# Redesigning an antibody Fv against a DUF4145 domain-containing protein

The surface this antibody covers is mostly helical, with a strip of isoleucine, leucine and methionine side chains bordered by glutamates, lysines and arginines. It belongs to a DUF4145 domain-containing protein from a Poribacteria bacterium, and the sequence shown may be just one domain of that protein. All structures and binding outcomes here are predicted by computation, not measured.

Target sequence: MEKTDTEKLEILLKHWIEHNEEHAKEFGEWAERVKTLGNIAVHDDIGKAVEKMREANEYLLKALMMLER

Starting Fv: VH: EVQLVESGGGLVQPGGSLRLSCAASGFISKFASTHWVRQSPGKGLEWVARIIASLGIIRYADSVKGRFTISADTSKNTAYLQMNSLRAEDTAIYYCSRLEIDSRSIRSYWGQGTLVTVSS VL: DIQMTQSPILLSASVGDRVTITCRASQDIGILLAWYQQRTNGSPRLLIYSASKLASGVPSRFSGSRSGTDFTLTISSLQPEDEADYYCQQLYSTVFTFGAGTKVEIK

Folding the sequences together gives this model.
């Protein structure tokens, strides 16, 4: 039985949210390593990217909650 | 079945601090949102804060921002609310609530509440 | 913040009556609205989610509907155990505000 586009999007949204957080954690780990090496500017910029990825995930969660099936 | 138990309430003077705990038992979904909701005596419900620990998402009501900190220890299945600079208007029963989103439904679980009294 | 204006504040009705409680959002929130019941000395309990979907274990006499930013909780035939406070909550913004509540009394 073929999934509808709505059912496919539901699966994708969950996948994208999880994948984004996996990357955000990875980014955060490297930002801390770079800070330890003394490059605060790079640490700060990557930290900002993590913040924005988590904000994007909040919109994806809202989309998932609004998705009618 | 999920059960939530709040603890840590008590009597405290204005300006003081308290730390509330919310221990959950049972299955916890990855996207579950944990909330603190308070209710002053004889009044309605007021949303205070939420956390989705697995996604690094934390939000606060304006009335508590800067004074309260929500956190979670996922290994203990427990959320916390650190309350600093307490005021008389923070006096309330504090409920812990968990909102779970599954593919076709939303489930909501509530504890029995813990009383916080802020009084001279 | 999204304000949720709930009415009436107090509703007195007889067993068997049709009861309607309304909640209006200060902006469009789609279907991201929940209704809760809280009996005296009890914890809140989810009745309706996504504006119109009945939560598990909730009697079918409860229903929810939406017209734009106006949301309605209906109890088709009021029962004694329905005496409680009722709250709407929006789940659309970053902060999840509640309505002020409606007390339903049996006369």
């Amino acid at each position: 039985m073929e999934k509808t586009d709505t059912e496919k999007l539901e699966i994708l949204l969950k996948h994208w949210i999880e994948h984004n957080e996996e990357h955000a954690k990875e980014f955060g780990e490297w930002a801390e390593r770079v800070k330890t090496l003394g490059n605060i500017a790079v640490h700060d910029d990557i930290g900002k990217a993590v913040e924005k990825m988590r904000e994007a995930n909040e919109y994806l969660l809202k989309a998932l909650m609004m998705l009618e099936r | 079945e999920v059960q939530l138990v709040e603890s840590g309430g008590g009597l405290v003077q204005p300006g003081g601090s308290l730390r509330l705990s919310c221990a959950a038992s049972g299955f916890i979904s990855k996207f579950a949102s944990t909330h603190w909701v308070r209710q002053s005596p004889g009044k309605g419900l007021e949303w205070v804060a939420r956390i989705i620990a697995s996604l690094g998402i934390i939000r606060y009501a304006d009335s508590v921002k800067g004074r309260f900190t929500i956190s979670a220890d996922t290994s203990k299945n427990t959320a916390y609310l650190q309350m600093n600079s307490l005021r008389a208007e923070d006096t309330a029963i504090y409920y812990c609530s968990r909102l779970e989103i599954d593919s076709r439904s939303i489930r909501s679980y509530w504890g029995q509440g813990t009383l916080v009294t802020v009084s001279s | 913040d999204i304000q949720m204006t709930q009415s009436p504040i107090l509703l007195s009705a007889s067993v068997g009556d049709r009861v309607t409680i309304t909640c209006r959002a200060s902006q469009d929130i789609g279907i991201l609205l929940a209704w809760y019941q809280q009996r005296t000395n009890g914890s809140p309990r989810l009745l309706i989610y996504s504006a119109s979907k009945l939560a598990s274990g909730v009697p079918s006499r409860f229903s929810g509907s939406r017209s734009g930013t106006d949301f309605t909780l209906t109890i088709s035939s009021l029962q004694p155990e329905d005496e409680a406070d009722y709250y709407c909550q929006q789940l659309y913004s970053t902060v999840f505000t509640f309505g002020a509540g409606t007390k339903v009394e049996i006369k």

Residues are numbered sequentially along each chain, without an antibody numbering scheme. Antibody residues are marked heavy-chain or light-chain, and all others belong to the target.

At the start, heavy-chain Phe31 and Leu55 cover Ile17 and Leu61, while heavy-chain Arg50 and Arg59 form salt bridges with Glu58. Heavy-chain Ile101 and light-chain Leu32 and Leu91 gather around Met65. Each variant makes one change to the best design so far and is compared with it.

## Heavy-chain G56H

Heavy-chain Gly56, in CDR-H2, only grazes Glu21 and Arg54. With histidine in its place, predicted affinity rises, and G56H is carried forward.

The imidazole ring hydrogen-bonds to Glu21 and lies against Arg54, probably supplying interactions that glycine, with no side chain, cannot. A salt bridge also appears between light-chain Lys53 and Glu68.

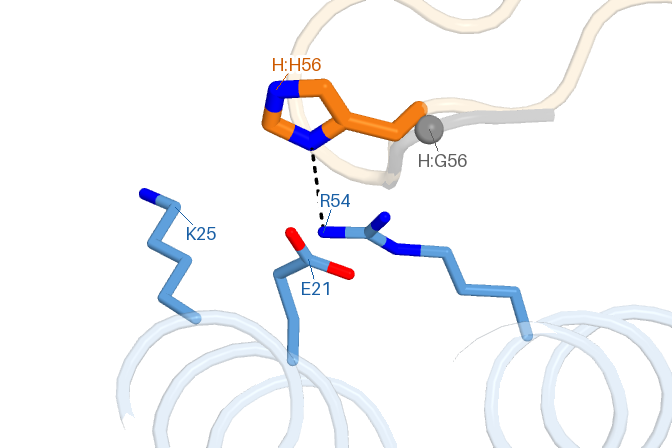
Heavy-chain G56H near Glu21, Lys25 and Arg54, with the old side chain in gray, the new one in orange and target residues in blue. The close-ups each come from a single predicted structure, whose polar contacts are dashed; a bond that most other predictions lack is treated as absent in the text.

## Light-chain K53N

Light-chain Lys53, in CDR-L2, now pairs with Glu68. Substituting asparagine leaves predicted affinity about the same, and the lysine stays.

The shorter, neutral side chain makes no lasting contact with the target. This salt bridge therefore seems to be worth little, as is common for charge pairs exposed to water.

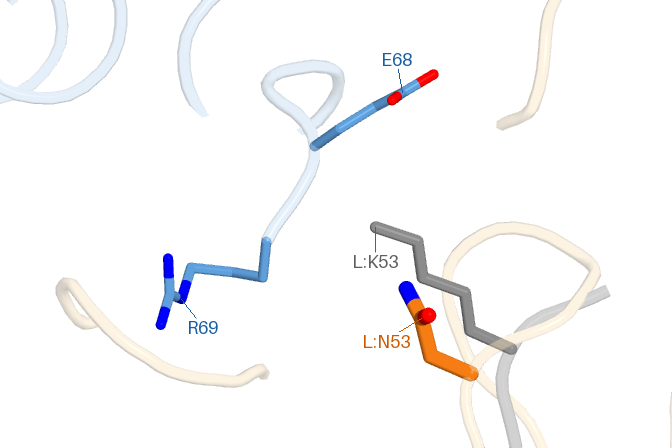
Light-chain K53N with Glu68 and Arg69.

## Heavy-chain L55N

Heavy-chain Leu55, in CDR-H2, rests against Ile17, Glu21 and Leu61. The asparagine variant ranks lower and is set aside.

The antibody is modelled in a different pose, with the asparagine hydrogen-bonded to the backbone of Met66. A polar amide is a poor partner for Ile17 and Leu61, so the leucine likely helps hold the original arrangement. The new hydrogen bond does not make up for its loss.

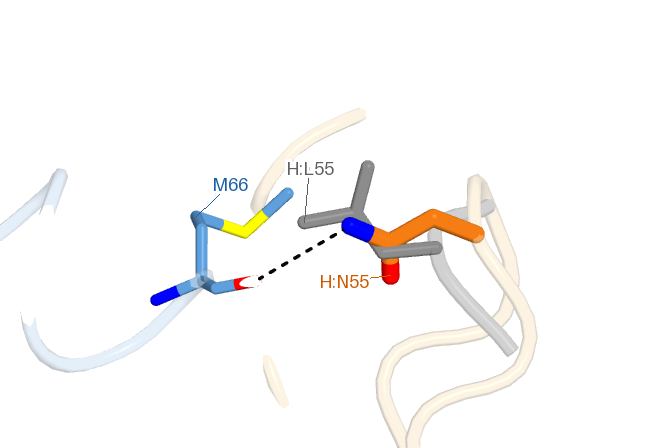
Heavy-chain L55N with Met66, the previous binder superimposed on the new pose.

## Heavy-chain S54N

The adjacent heavy-chain Ser54 has only a glancing contact with Glu21. Asparagine here ranks about level with serine and is not adopted.

It reaches Glu21 no better, which suggests that either small polar residue will do. Elsewhere, heavy-chain Ser103 meets Glu10, and light-chain Lys53 loses its salt bridge.

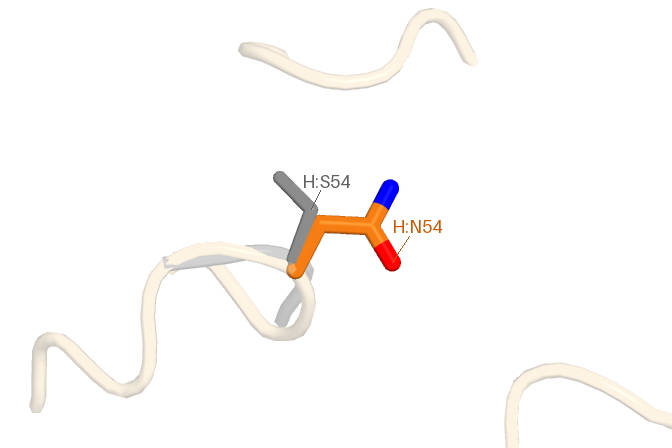
Heavy-chain S54N, with no target residue close enough to be drawn.

## Heavy-chain I57M

Heavy-chain Ile57, also in CDR-H2, sits against Glu58. Exchanging it for methionine has little effect on predicted affinity, so isoleucine remains.

Methionine extends to Asn57 and Leu61 as well as Glu58. Small contacts are gained elsewhere, but heavy-chain Phe31 loses its contact with Leu61. The flexible, nonpolar chain appears to fit, though its wider reach brings no net benefit.

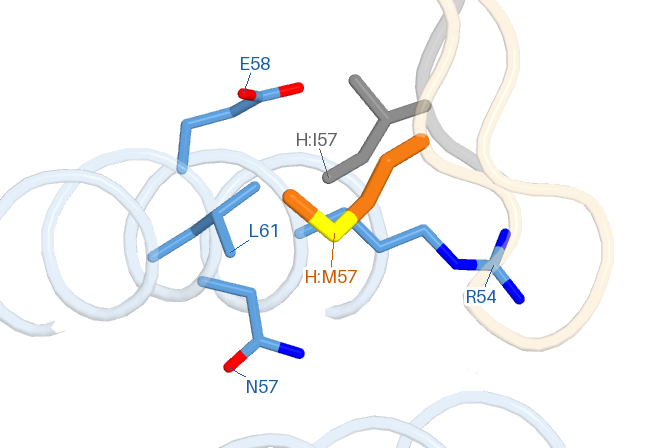
Heavy-chain I57M among Arg54, Asn57, Glu58 and Leu61.

## Heavy-chain I57P

The same heavy-chain isoleucine beside Glu58 next becomes proline. Predicted affinity falls sharply, and the change is dropped.

No reliable model of the complex emerges, so the new contacts cannot be read. Proline restricts the backbone and lacks an amide hydrogen, and it may distort this stretch of CDR-H2.

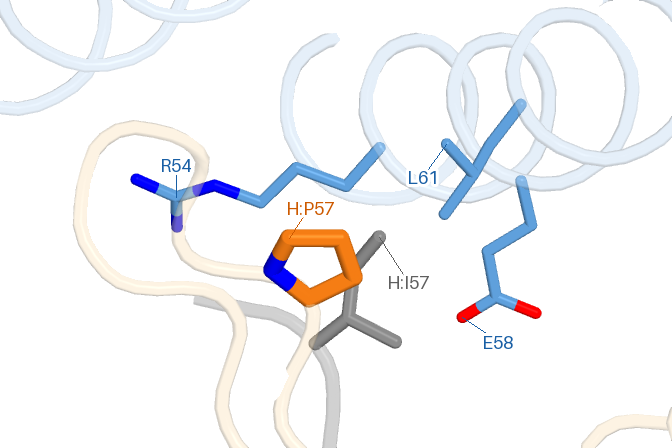
Heavy-chain I57P with Arg54, Glu58 and Leu61.

## Light-chain G30E

Light-chain Gly30, in CDR-L1, has no consistent contact with the target. Glutamate at this position is predicted to stabilize the complex, and G30E joins G56H in the best design so far.

The new side chain lies against Met66 and forms no salt bridge. The benefit may come from its methylene groups covering the methionine, although an effect on loop shape is also possible. The gain comes despite the loss of the bridge between light-chain Lys53 and Glu68.

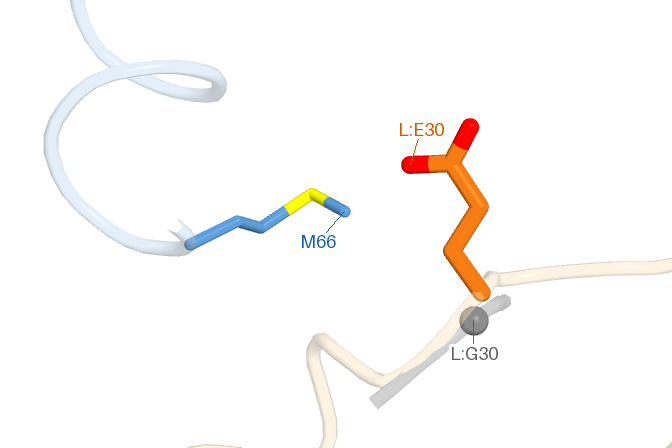
Light-chain G30E beside Met66.

## Light-chain K53Y

Light-chain Lys53 now just brushes Glu68. With tyrosine there, predicted affinity is essentially unchanged, and lysine is retained.

The ring settles against Arg69, the last residue of the target sequence. Lysine, asparagine and tyrosine all perform similarly, perhaps because this end of the target is too mobile to reward contact.

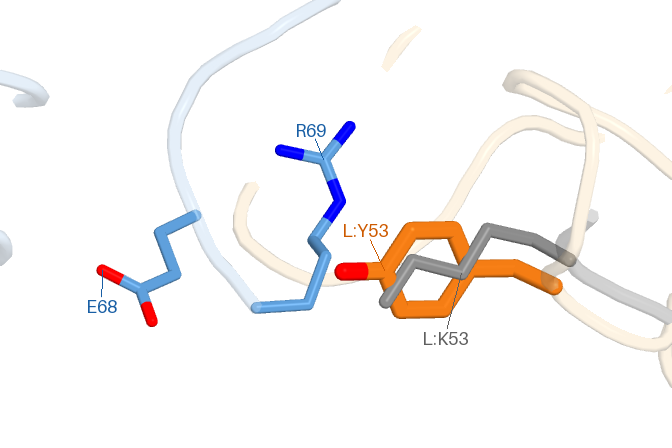
Light-chain K53Y near Glu68 and Arg69.

## Heavy-chain I57Y

This variant puts tyrosine in place of heavy-chain Ile57, the neighbor of Glu58. It ranks far lower and goes no further.

Tyrosine still touches Glu58, while heavy-chain Phe31 loses Leu61. The methionine variant loses that same contact without penalty, so the contacts alone do not explain the drop. A broad, rigid ring may fit poorly where an aliphatic chain is comfortable.

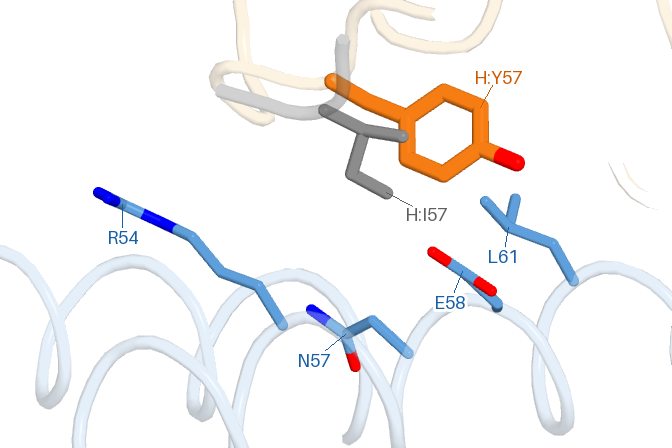
Heavy-chain I57Y among Arg54, Asn57, Glu58 and Leu61.

## Heavy-chain R104G

Heavy-chain Arg104, in CDR-H3, pairs with Glu7 in the starting model but now only skims Arg69. Cutting it back to glycine makes no appreciable difference to predicted affinity, and arginine is kept.

Glycine lies marginally close to Leu67, and heavy-chain Ser103 loses a backbone hydrogen bond to Arg69. Neither that bond nor the arginine side chain seems to contribute much.

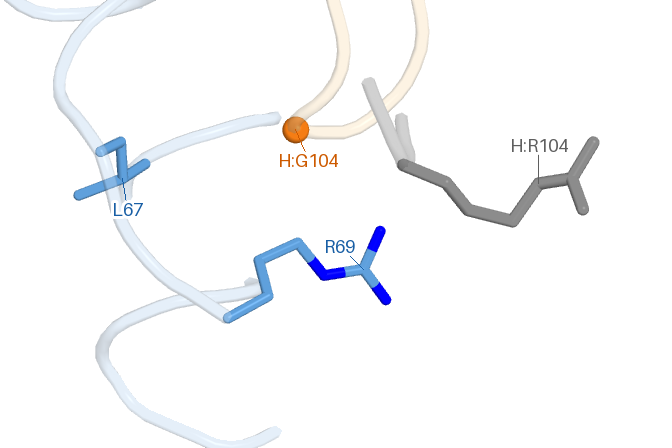
Heavy-chain R104G with Leu67 and Arg69.

## Heavy-chain D102E

Heavy-chain Asp102, in the same loop, has a backbone hydrogen bond with Arg69. Lengthening it to glutamate gives a similar ranking, so the best design so far stands.

Glutamate holds no steady contact, and heavy-chain Ser103 also lets go of Arg69, while light-chain Lys53 regains Glu68. These interactions at the target's tail appear readily interchangeable.

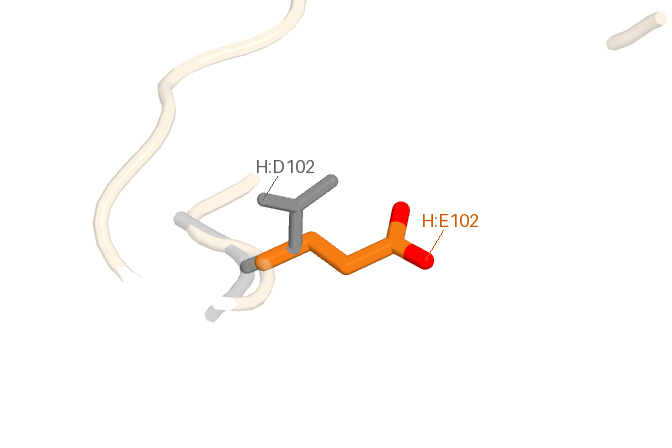
Heavy-chain D102E, with no target residue near enough to be shown.

## Heavy-chain R104V

Heavy-chain Arg104, with its faint contact to Arg69, is now replaced by valine. Predicted affinity holds steady, and the change is not taken up.

Valine rests against Arg69 and removes a positive charge from its vicinity. Since arginine, glycine and valine rank alike, neither size nor charge seems important here.

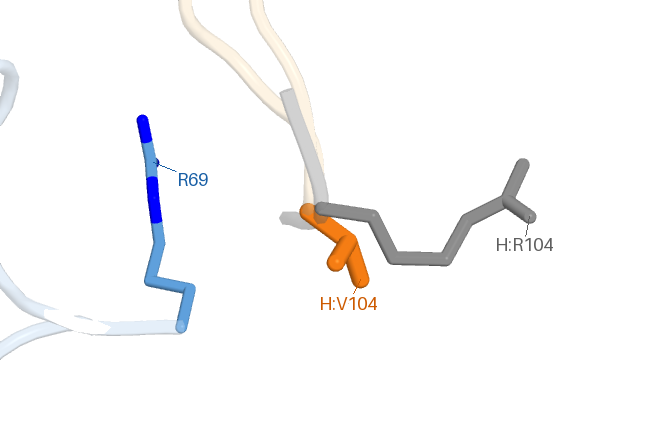
Heavy-chain R104V beside Arg69.

## Light-chain T94F

Light-chain Thr94, in CDR-L3, scarcely reaches Glu58. Predicted affinity is higher with phenylalanine, and T94F is carried forward with G56H and G30E.

The ring lies against both Glu58 and Tyr59, and nearby light-chain Tyr92 regains its contact with Lys62. The larger side chain probably covers helical surface that threonine leaves open, including an aromatic partner. Heavy-chain Arg104 also moves close to the like-charged Arg69, without cancelling the gain.

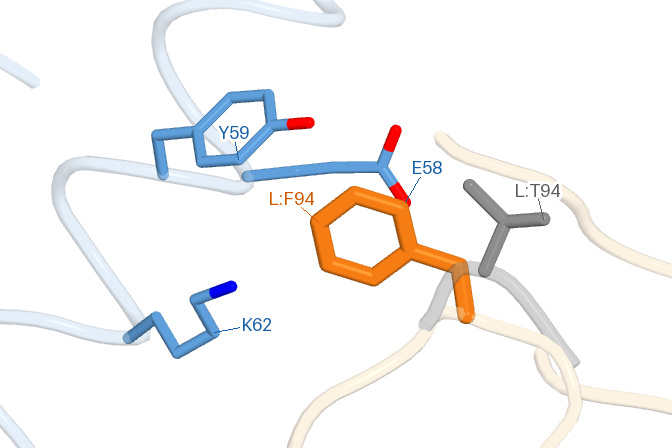
Light-chain T94F with Glu58, Tyr59 and Lys62.

## Heavy-chain I52L

Heavy-chain Ile52, in CDR-H2, makes only slight contact with Leu61. Its isomer leucine is predicted to destabilize the complex severely and is rejected.

Leucine touches Leu61 just as lightly. Heavy-chain His56 even gains packing with Glu21, as does light-chain Phe94 with Glu55, so the contacts do not account for the result. Isoleucine's branch near the backbone may support the shape of the loop.

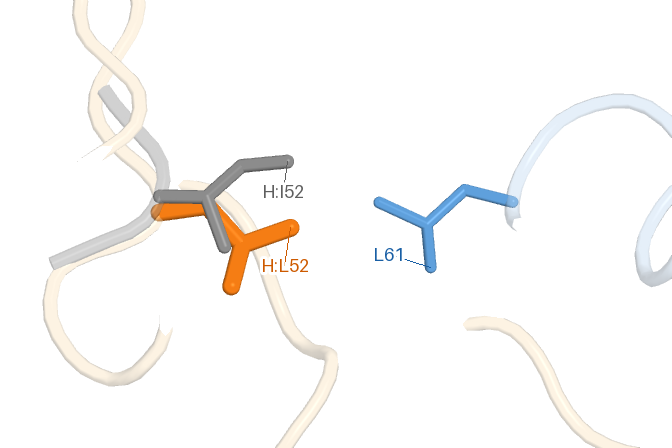
Heavy-chain I52L near Leu61.

## Heavy-chain S103M

Heavy-chain Ser103, in CDR-H3, is on the fringe of Glu10 and Arg69. When it becomes methionine, predicted affinity is lower, so serine stays.

Methionine lies against Glu10, and heavy-chain Arg104 is no longer close to Arg69. Neither shift is obviously harmful, but a long nonpolar chain may be ill suited to these charged surroundings.

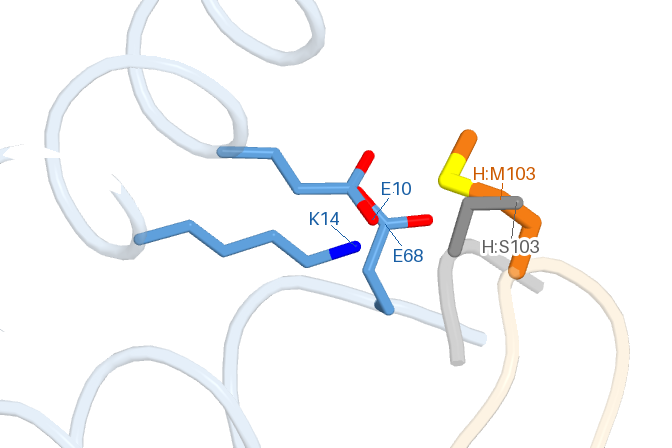
Heavy-chain S103M with Glu10, Lys14 and Glu68.

## Heavy-chain I57K

Here lysine replaces heavy-chain Ile57, which still abuts Glu58. Predicted affinity falls steeply, and isoleucine is retained.

Lysine contacts Arg54 and Glu58 without forming a salt bridge. Heavy-chain Leu55 loses Leu61, and light-chain Tyr92 loses its packing with Lys62. Because the similarly long methionine is tolerated, charge is the likelier problem: Arg54 is positive, and heavy-chain Arg50 and Arg59 already pair with Glu58.

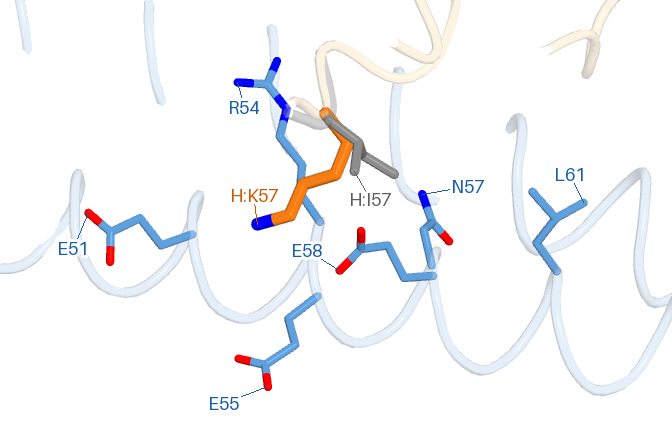
Heavy-chain I57K amid Glu51, Arg54, Glu55, Asn57, Glu58 and Leu61.

## Heavy-chain G56H with light-chain G30E and T94F

The best design overall combines these changes. It ranks far higher than the starting Fv, and its interface is predicted with confidence.

Final Fv: VH: EVQLVESGGGLVQPGGSLRLSCAASGFISKFASTHWVRQSPGKGLEWVARIIASLHIIRYADSVKGRFTISADTSKNTAYLQMNSLRAEDTAIYYCSRLEIDSRSIRSYWGQGTLVTVSS VL: DIQMTQSPILLSASVGDRVTITCRASQDIEILLAWYQQRTNGSPRLLIYSASKLASGVPSRFSGSRSGTDFTLTISSLQPEDEADYYCQQLYSFVFTFGAGTKVEIK

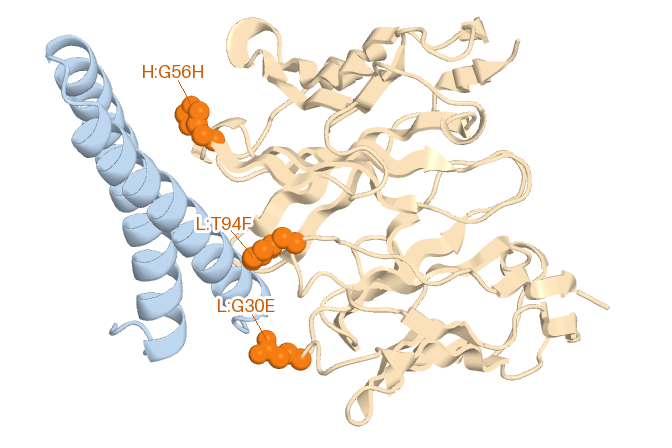
The whole final complex, with the target in pale blue, the binder in pale orange and side chains that differ from the start as orange spheres.

## What this target wants from a binder

The predictions favor nonpolar side chains over the central strip: heavy-chain Phe31 and Leu55 on Ile17 and Leu61, and heavy-chain Ile101 and Ile106 with light-chain Leu32 and Leu91 around Met65. At its borders, heavy-chain Lys30 pairs with Glu18, heavy-chain Arg50 and Arg59 pair with Glu58, and light-chain Tyr92 engages Lys62. Of these positions, only heavy-chain 55 is tested directly.

The predicted gains come from enlarging small residues that face the helices. Heavy-chain 56 favors histidine between Glu21 and Arg54, light-chain 30 favors glutamate against Met66, and light-chain 94 favors phenylalanine against Glu58 and Tyr59.

In the heavy chain, the models favor keeping isoleucine at 52, leucine at 55, isoleucine or methionine at 57, and serine at 103. They argue against leucine at 52, asparagine at 55, proline, tyrosine or lysine at 57, and methionine at 103. Contacts with the terminal Glu68 and Arg69 bring little predicted benefit.